# Reading a Charged Groove: A Minibinder Against a DUF4440 Domain

How does a small protein hold on to a surface that is mostly charge, with only a modest greasy patch to grip? That is the problem here. The target is a DUF4440 domain-containing protein from Pseudomonadota, and the binder is a minibinder of 82 residues. Arginines and lysines crowd the site, a few acidic residues sit among them, and a small cluster of nonpolar and aromatic side chains lies to one side. A binder must answer the positive charge, fill the greasy patch, and avoid burying a polar group without a partner.

Every structure and every outcome below is a computer model's prediction; none has been tested at the bench, so whether any of these designs really binds is unknown.

The target sequence: MTFKYFFSSSMLALSMVTGCSHVPGTASAPDTQAEQYIVDCSRDWAESVVTGNRSKRRIYFADDFIGTDTKGRRYDKSQVTRETGPAKQIISNTLDEINVRFFGDTAIAHGSETWTRKDGSTGRYVWTDIWIKRSGQWQIIAAQDAAVPVPTPPRNDGT

The starting binder, our first template: MKIKAEITLTDKKTGKEIVVKLEEDELVENEDIGYVLFEKEKNKVIIEIDMIVEEYELDGDKAIGEIEVNSPDYKLIFKRIN

Modelled complex:
Amino acid sequence: MTFKYFFSSSMLALSMVTGCSHVPGTASAPDTQAEQYIVDCSRDWAESVVTGNRSKRRIYFADDFIGTDTKGRRYDKSQVTRETGPAKQIISNTLDEINVRFFGDTAIAHGSETWTRKDGSTGRYVWTDIWIKRSGQWQIIAAQDAAVPVPTPPRNDGT
Amino acid sequence: MKIKAEITLTDKKTGKEIVVKLEEDELVENEDIGYVLFEKEKNKVIIEIDMIVEEYELDGDKAIGEIEVNSPDYKLIFKRIN
Repeated sequence: MTFKYFFSSSMLALSMVTGCSHVPGTASAPDTQAEQYIVDCSRDWAESVVTGNRSKRRIYFADDFIGTDTKGRRYDKSQVTRETGPAKQIISNTLDEINVRFFGDTAIAHGSETWTRKDGSTGRYVWTDIWIKRSGQWQIIAAQDAAVPVPTPPRNDGT
Repeated sequence: MKIKAEITLTDKKTGKEIVVKLEEDELVENEDIGYVLFEKEKNKVIIEIDMIVEEYELDGDKAIGEIEVNSPDYKLIFKRIN
């Protein structure tokens, strides 16, 4: 019986088995290019609410995408990729923060955005988006939005 | 003289309907639907639910002039009523 020693002299294998603060390099190491892509797409999504330019959305939305809006209603890719003109009532919608966590070919993006409307109203949404890599391409497969209550202004304590 | 229309949002899970009436070029805000605008000159209906903005071109030759939005959870129908 002949044994073939298969060794990945992978410093990779060393990274995977040492057990100190290593995370297995094949499963959980962050991909800086993937993170930057998810951030750029998330910013495009936020800004394209105002501009109406949907061309990039058609690339990063998965065909099986389902989102949930702040009223608890599901929506799909067709509703967010259909061509539009510039928004009529939304003046600005700005990505405030985003944090991306990777779990192999799945990523979770936590973020928030601040919007203003023509009537002077403003608000803030926080959200969690699920990304998946298929055939080397990252796409959003789910999104969940929540409206953040506007803080009550501090009371002047003159009562 | 103004064209009148209505939008019906139907919740697919409950069958509940919300009906909003509007006129041409009137911006209407409804707490359940958001902003709706029928732009007569451009023959378009604009619907903004939260940060989801949709535009639909009407068939200008239809006597009724309808569009249908069909999401996973709701159906939204715009139709002219005069």

On the target, the nonpolar cluster includes Val49, Ile90, Trp115 and Tyr125. The positive charge comes from Arg54, Arg73, Arg74, Arg82, Lys88 and Arg117, among others. On the binder, Met51 sits in the cluster, Glu39 pairs with Lys88, Glu48 pairs with Arg117, and a loop carrying Pro72 and Asp73 lies along Arg74 and its neighbors. Each candidate is compared with the template of the moment.

## 1. M51I + V53M

The first candidate carries two substitutions. Binder Met51, in a loop, packs against target Val49, Ile90, Trp115 and Tyr125. Binder Val53, on the adjoining strand, hydrogen-bonds through its backbone to Arg54.

The modeled complex suggests that M51I + V53M, versus the template, greatly loosens binding to the target. The template stays. The model settles on no reliable arrangement for this pair, so there are no new contacts to read, and the two changes cannot be told apart.

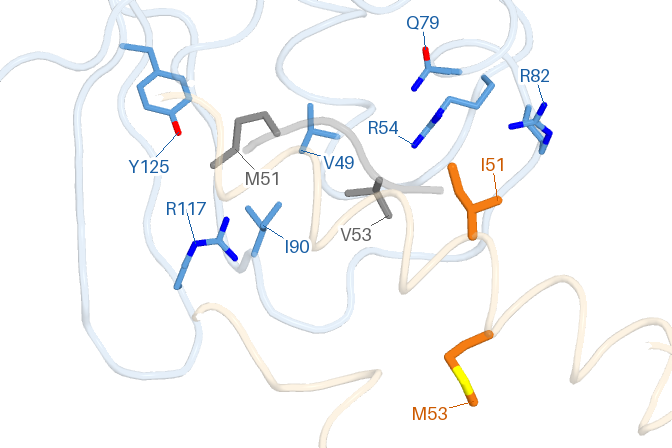
M51I + V53M in close-up, with old side chains gray, new ones orange and target residues blue, among them Val49, Arg54, Ile90 and Tyr125. The close-ups each come from a single predicted structure, whose polar contacts are dashed; the description keeps to bonds found in a majority of the models.

## 2. I49Q

Binder Ile49 lies on a strand at the edge of the interface, making only slight contact with target Asp69 and Arg73. The substitution trades a greasy side chain for a polar one of similar length.

Entry — I49Q, binder against the target: a predicted regression from the template, and a large one. The template is kept. Again no dependable pose emerges. Such slight starting contacts do not explain so large a drop.

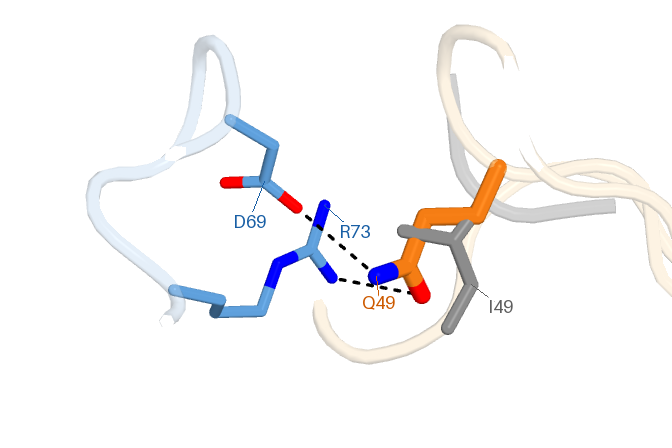
I49Q in close-up, with target Asp69 and Arg73.

## 3. D73E

Binder Asp73 sits in a loop. Its side chain forms a salt bridge with target Arg74 and also hydrogen-bonds to that residue's backbone. Glutamate keeps the charge and adds one carbon of length.

Consider D73E, which is predicted to worsen binding markedly. The template stands. No trustworthy pose is available, but since the charge is unchanged, the likely inference is that the extra length does not suit this spot.

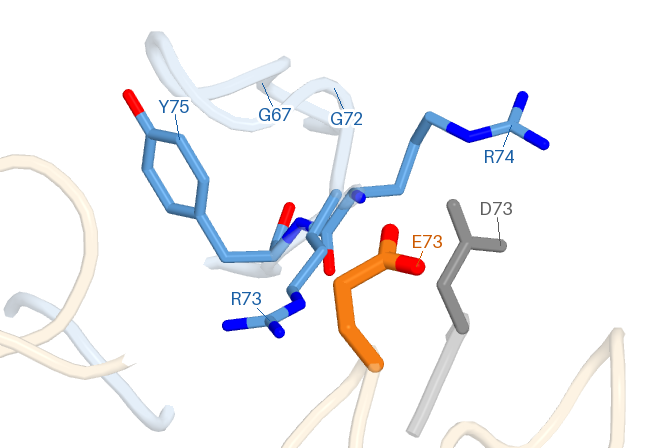
D73E in close-up, laid onto the earlier design's pose, with target Arg73, Arg74 and Tyr75.

## 4. M51F + P72A

Back to Met51 in its nonpolar cluster, now paired with a change at Pro72, a loop residue that packs against target Arg74, Tyr75 and Asp76. Phenylalanine brings an aromatic ring to the first position; alanine strips the second down to a methyl group.

Against the target, the M51F + P72A variant is predicted to perform worse than the template, which remains in place. Phe51 still reaches Val49, Ile90, Trp115 and Tyr125, but Ala72 has no steady target contact, and the binder sits differently. The loss of nonpolar surface at 72 may contribute, though the pair leaves the blame shared.

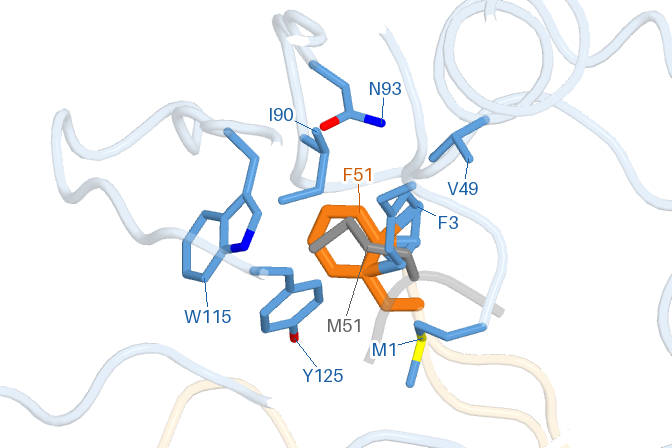
The M51F substitution in close-up, with target Val49, Ile90, Trp115 and Tyr125.

## 5. V53I

Here Val53 changes alone. Recall that its listed contact is a backbone hydrogen bond to target Arg54, so the side chain is not what makes it. Isoleucine adds a single carbon.

Introducing V53I is predicted to lower binding to the target, by a wide margin. The template is unchanged. There is no reliable pose to inspect; one reasonable inference is that there is little room for the added bulk.

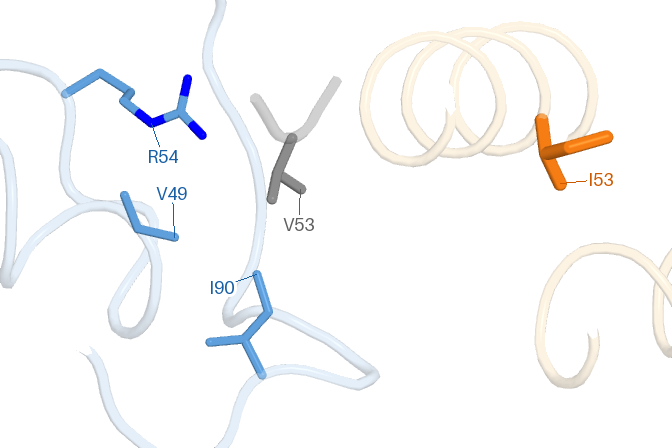
V53I in close-up, laid onto the earlier design's pose, with target Val49, Arg54 and Ile90.

## 6. A5L

Ala5 lies on the binder's first strand and has no steady contact with the target. Leucine is much larger and more greasy.

The modeled complex suggests that A5L, versus the template, tightens binding to the target. This candidate becomes the new template. Leu5 itself still touches nothing on the target. Elsewhere, binder Tyr35 gains packing on Lys88 and a hydrogen bond to its backbone but leaves Arg117, while Leu9 loses Arg73 and Met51 loses Val49. Contacts come and go, and they do not explain the gain.

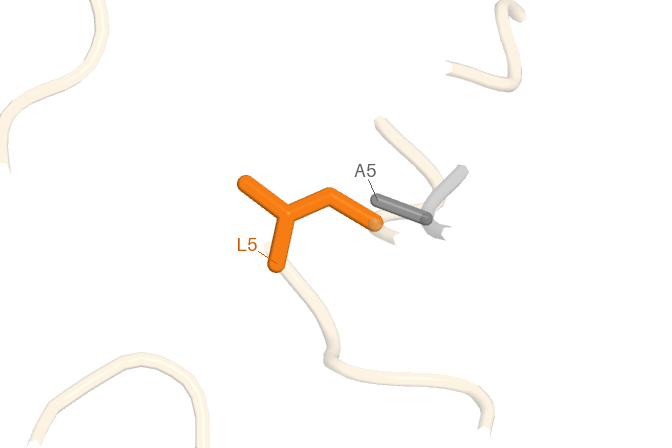
A5L in close-up; no target residue is close enough to be drawn.

## 7. I49Q + S71A

I49Q returns, on the new template and with a companion. Ile49 still only grazes target Asp69 and Arg73. Ser71, in the loop beside Pro72, lightly touches Arg74 and Gln79, and alanine removes its hydroxyl.

Entry — I49Q + S71A, binder against the target: a predicted improvement on the template. It is carried forward. Gln49 now lies near Asp69, Thr70 and Lys71, while Ala71 keeps its light touches. Leu9 regains Arg73, Tyr35 regains Arg117 and Met51 regains Val49, though Asp73 gives up its salt bridge with Arg74. I49Q alone fared badly on the earlier template, so either the companion or the A5L background may matter; the contacts do not say which.

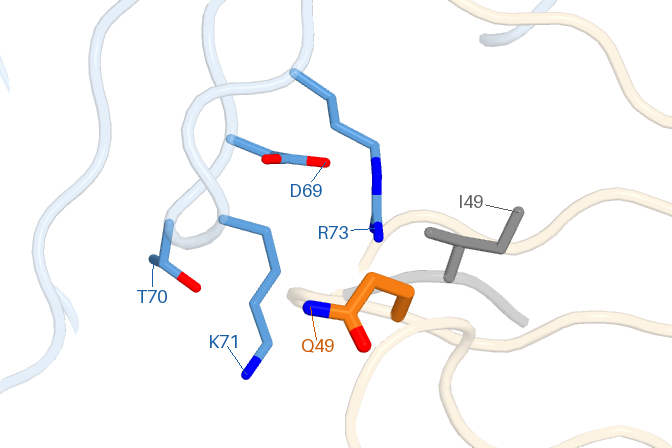
The I49Q substitution in close-up, with target Asp69, Thr70, Lys71 and Arg73.

## 8. I52V

Binder Ile52, on the strand after the Met51 loop, packs against target Tyr75. Valine is the same kind of side chain, one carbon smaller.

Consider I52V, which is predicted to worsen binding severely. The template holds. Val52 loses its steady contact with Tyr75, the pose shifts, and Glu48 no longer packs on Ile90. The likely reason is size: the shorter side chain leaves the aromatic ring without its nonpolar partner.

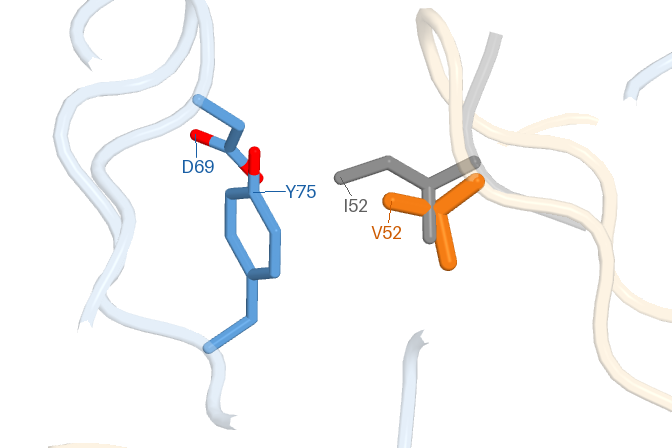
I52V in close-up, with target Asp69 and Tyr75.

## 9. P72A

Now Pro72 changes by itself. In the current template it packs against target Ile66, Arg74, Tyr75 and Asp76.

Against the target, the P72A variant is predicted to perform far worse than the template, so the template stays. Ala72 makes no steady contact, and the whole pose differs. Alanine offers less nonpolar surface than proline, which plausibly costs the loop its grip.

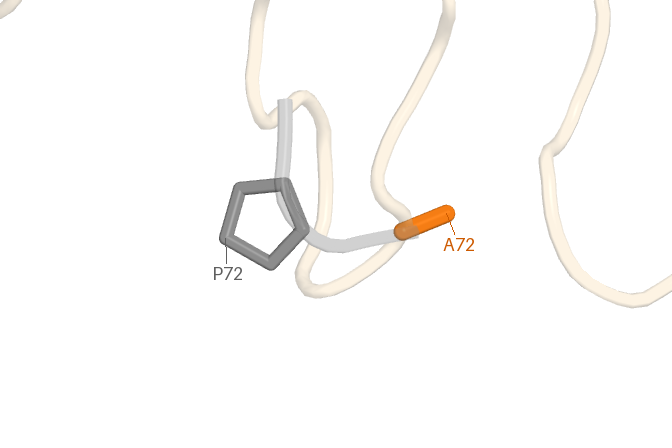
P72A in close-up, the old binder laid onto the new pose; no target residue is close enough to be drawn.

## 10. V53I + D73N

Two familiar positions change together. Val53 offers its backbone hydrogen bond to target Arg54. Asp73 packs on Arg73 and Arg74 and hydrogen-bonds to the backbone of Arg74; asparagine is nearly the same shape without the negative charge.

Introducing V53I + D73N is predicted to lower binding to the target by a large amount. The template is retained. Ile53 packs on Ala87 but loses the bond to Arg54. Asn73 keeps its hydrogen bond yet loses its packing. Losing a negative charge beside two arginines is a plausible cost, but V53I is present too, and the pair does not separate them.

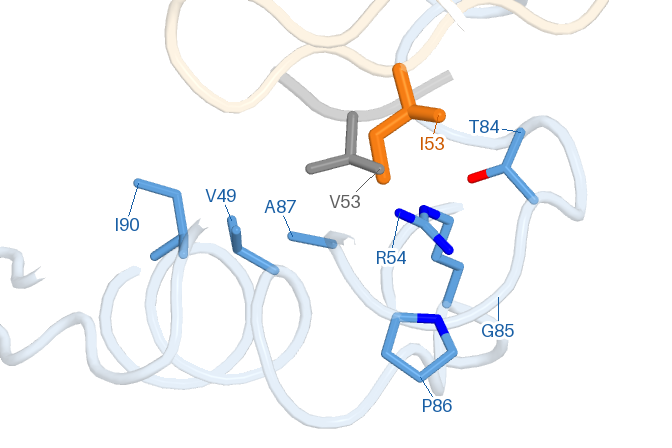
The V53I substitution in close-up, with target Arg54, Thr84, Ala87 and Ile90.

## 11. L27V + Y56L

Binder Leu27, on a central strand, packs on target Gln89. Tyr56, at the far end of another strand, packs on Arg82. Both substitutions leave nonpolar side chains, one smaller and one without its aromatic ring.

The modeled complex suggests that L27V + Y56L, versus the template, loosens binding to the target considerably. The template remains. Neither new side chain makes steady contact, and Leu9 loses Arg73 as well. Lost reach at both positions fits the result, with no way to divide it between them.

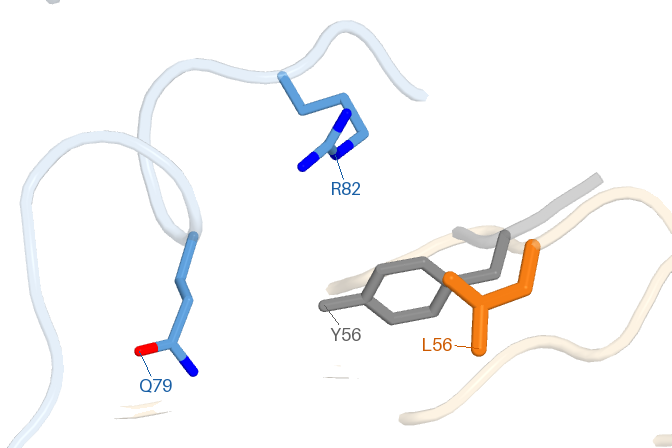
The Y56L substitution in close-up, with target Gln79 and Arg82.

## 12. M51Y

Met51, packed against target Val49, Ile90, Asn93, Trp115 and Tyr125, changes alone this time. Tyrosine is bulky and aromatic, and it carries a hydroxyl.

Entry — M51Y, binder against the target: a predicted regression from the template, again a large one. The template is not replaced. Tyr51 keeps Val49, Trp115 and Tyr125 and gains packing and a hydrogen bond with Asp145, but it loses Ile90 and Asn93. The inference is that a rigid, polar-tipped ring suits this mostly nonpolar pocket less well than flexible methionine.

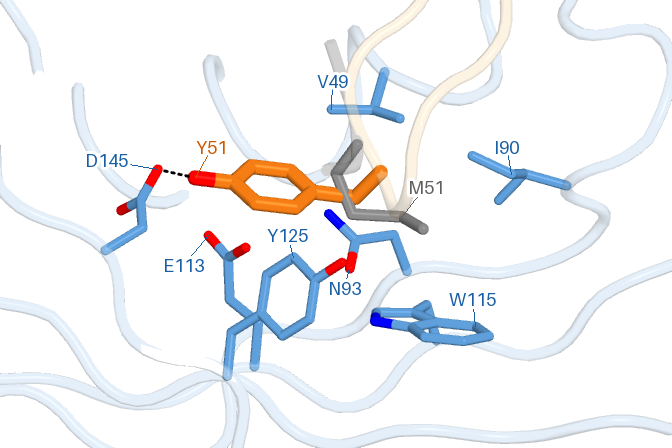
M51Y in close-up, with target Val49, Ile90, Trp115, Tyr125 and Asp145.

## 13. L27E + I52L

Leu27 and Ile52 change together. The first packs on target Gln89, the second on Tyr75. Glutamate puts a negative charge at 27, while leucine at 52 keeps the size of isoleucine but branches differently.

Consider L27E + I52L, which is predicted to improve binding. It becomes the template. Leu52 now packs on Tyr75, Gln79 and Val80, while Glu27 barely meets Gln89. Nearby, binder Glu29 gains a salt bridge with Arg117, and Tyr35 shifts from Arg117 toward Lys88 and Gln89. The broader nonpolar contact at 52 is a likely contributor, but the share owed to each substitution is unresolved.

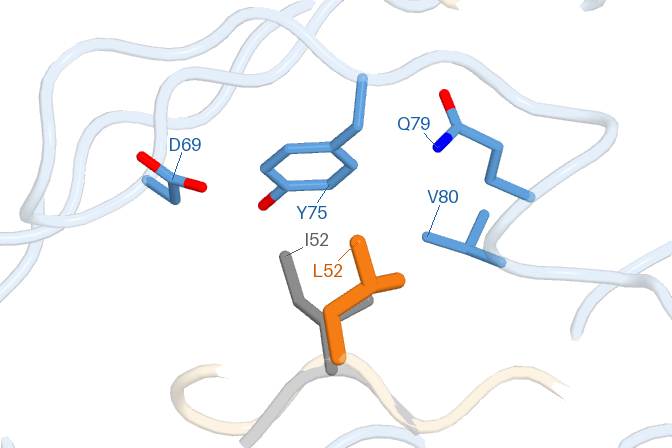
The I52L substitution in close-up, with target Asp69, Tyr75, Gln79 and Val80.

## 14. E31V + Y74G

Binder Glu31, in a loop, makes a backbone hydrogen bond to target Lys71. Tyr74, on the last strand, packs on Arg73 and hydrogen-bonds to Gln79. Valine removes a charge; glycine removes a whole side chain.

Against the target, the E31V + Y74G variant is predicted to perform far worse than the template, which stays. The model gives no reliable pose. Glycine cannot supply the tyrosine's side-chain contacts, a plausible part of the loss, but E31V may share in it.

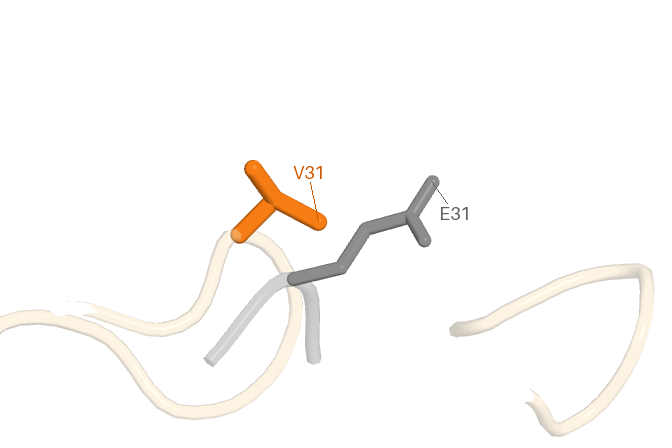
The E31V substitution in close-up; no target residue is close enough to be drawn.

## 15. I46V

Binder Ile46 sits on a strand and packs against target Lys88. Valine trims one carbon.

Introducing I46V is predicted to leave binding to the target about the same. The template is kept. Val46 still packs on Lys88, although binder Lys42 now comes close to that same lysine, like charge against like. The retained contact suggests that the smaller nonpolar side chain is enough here.

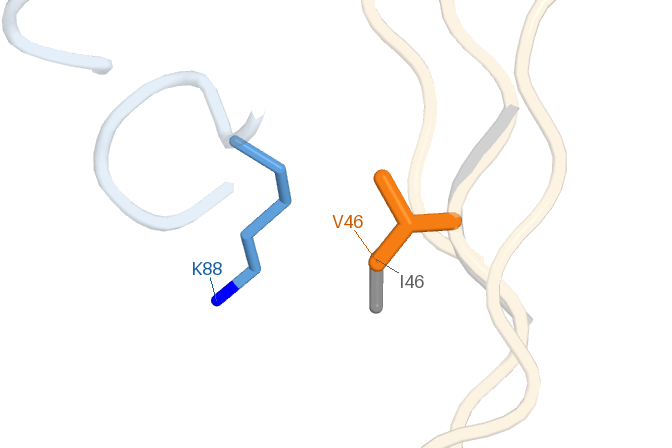
I46V in close-up, with target Lys88.

## 16. E55D + Y74M

Binder Glu55 packs on target Thr84 and hydrogen-bonds to the backbone of Gly85. Tyr74 again packs on Arg73 and bonds to Gln79. Aspartate shortens the acid; methionine keeps bulk but has no hydroxyl.

The modeled complex suggests that E55D + Y74M, versus the template, strongly loosens binding to the target. The template stands. Asp55 keeps its contacts and adds a hydrogen bond to Thr84. Met74 still packs on Arg73 but loses Gln79, and the neighboring loop loosens at Ile66 and Arg73. The missing hydrogen bond is a likely factor, not an isolated one.

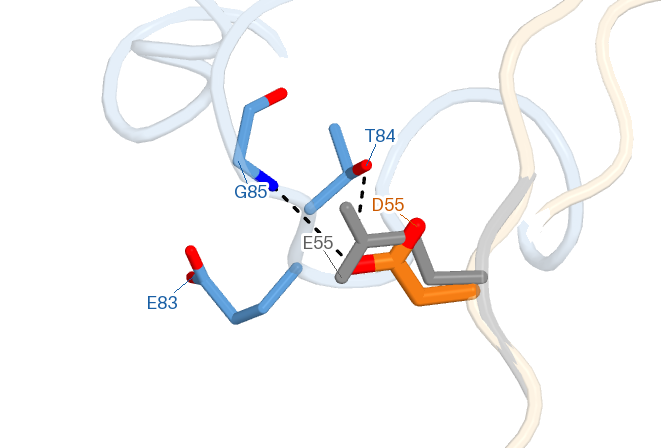
The E55D substitution in close-up, with target Glu83, Thr84 and Gly85.

## 17. L52E

Binder Leu52 now packs on target Tyr75, Gln79 and Val80. Glutamate replaces that nonpolar side chain with a charged one.

Entry — L52E, binder against the target: a predicted regression from the template, which remains. Glu52 abandons all three partners for a hydrogen bond to Trp45 and a salt bridge with Arg57. Met51 also loses Val49 and Asn93. Even a new salt bridge, it seems, does not repay the lost nonpolar packing.

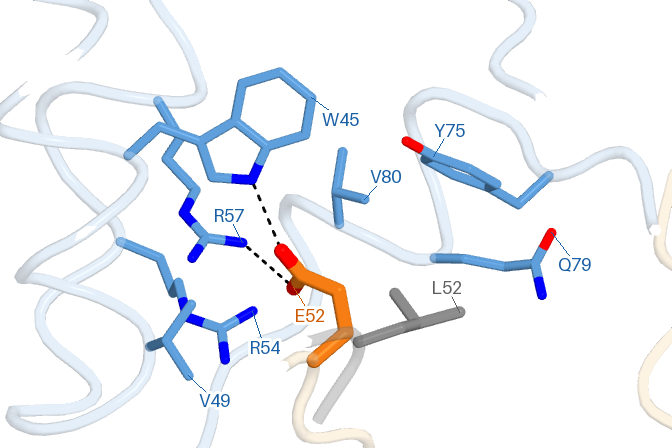
L52E in close-up, with target Trp45, Arg57, Tyr75, Gln79 and Val80.

## 18. Y74F

Finally, Tyr74 changes alone. It packs on target Arg73 and hydrogen-bonds to Gln79; phenylalanine keeps the ring and drops only the hydroxyl.

Consider Y74F, which is predicted to worsen binding sharply. The template is unchanged. Phe74 still packs on Arg73, and binder Asp73 even regains its salt bridge with Arg74, but the bond to Gln79 is gone and Pro72 loses Ile66. The inference is direct: the hydroxyl matters.

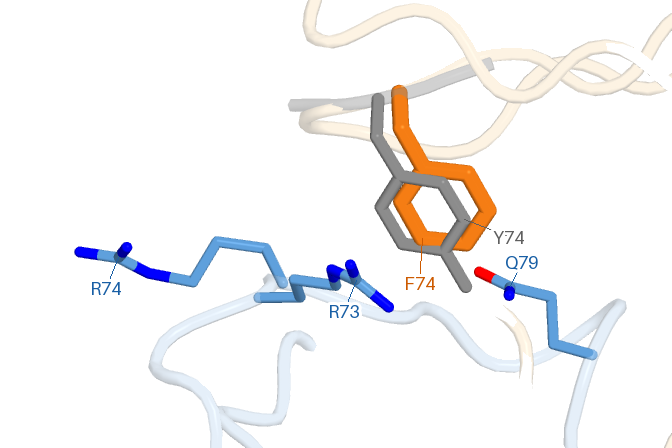
Y74F in close-up, with target Arg73, Arg74 and Gln79.

## What this target wants from a binder

The best design overall is the template left standing, the candidate from L27E + I52L. It differs from the start by A5L, L27E, I49Q, I52L and S71A, and it is predicted to bind far better than the start.

The best design's sequence: MKIKLEITLTDKKTGKEIVVKLEEDEEVENEDIGYVLFEKEKNKVIIEQDMLVEEYELDGDKAIGEIEVNAPDYKLIFKRIN

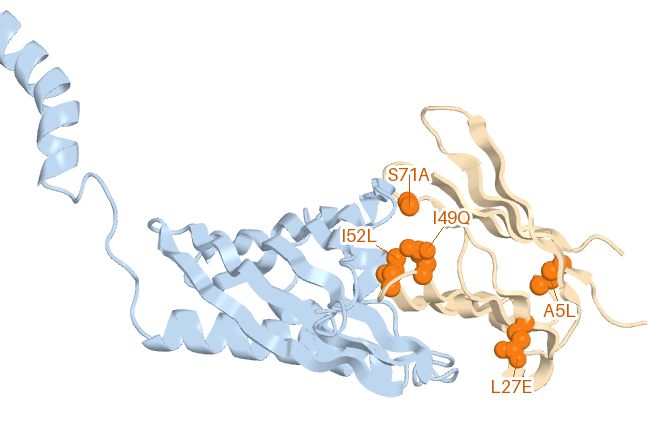
The whole final complex, target pale blue and binder pale orange, with side chains that differ from the start shown as orange spheres.

The predictions favor a nonpolar side chain at 52 that is large enough to cover Tyr75: valine is too small, glutamate is the wrong character, and leucine does well, though it arrived alongside L27E. They favor methionine at 51, in the pocket of Val49, Ile90, Trp115 and Tyr125. Tyrosine fails there on its own, while isoleucine and phenylalanine fail only in company.

Along the arginine-rich edge, they favor proline at 72, aspartate at 73 and tyrosine at 74, hydroxyl included. Lengthening the acid to glutamate is predicted to be costly; removing its charge was seen only beside V53I. Valine at 53 is best left alone, since even one added carbon is predicted to hurt.

Some positions are more forgiving, or less clear. Isoleucine or valine serves at 46 against Lys88. Glutamine at 49 depends on its surroundings, failing in one background and appearing in a better design in another. Leucine at 5 helps without touching the target, a reminder that contacts do not tell the whole story. Changes at 31, 55 and 56 were seen only in pairs, so their own worth stays open.

In the best model, acids also meet the target's positive charge, with Glu29 on Arg117 and Glu39 on Lys88. The broad advice the predictions favor is to keep those pairings, fill the nonpolar patches fully, and avoid trimming side chains or placing charge where packing does the work.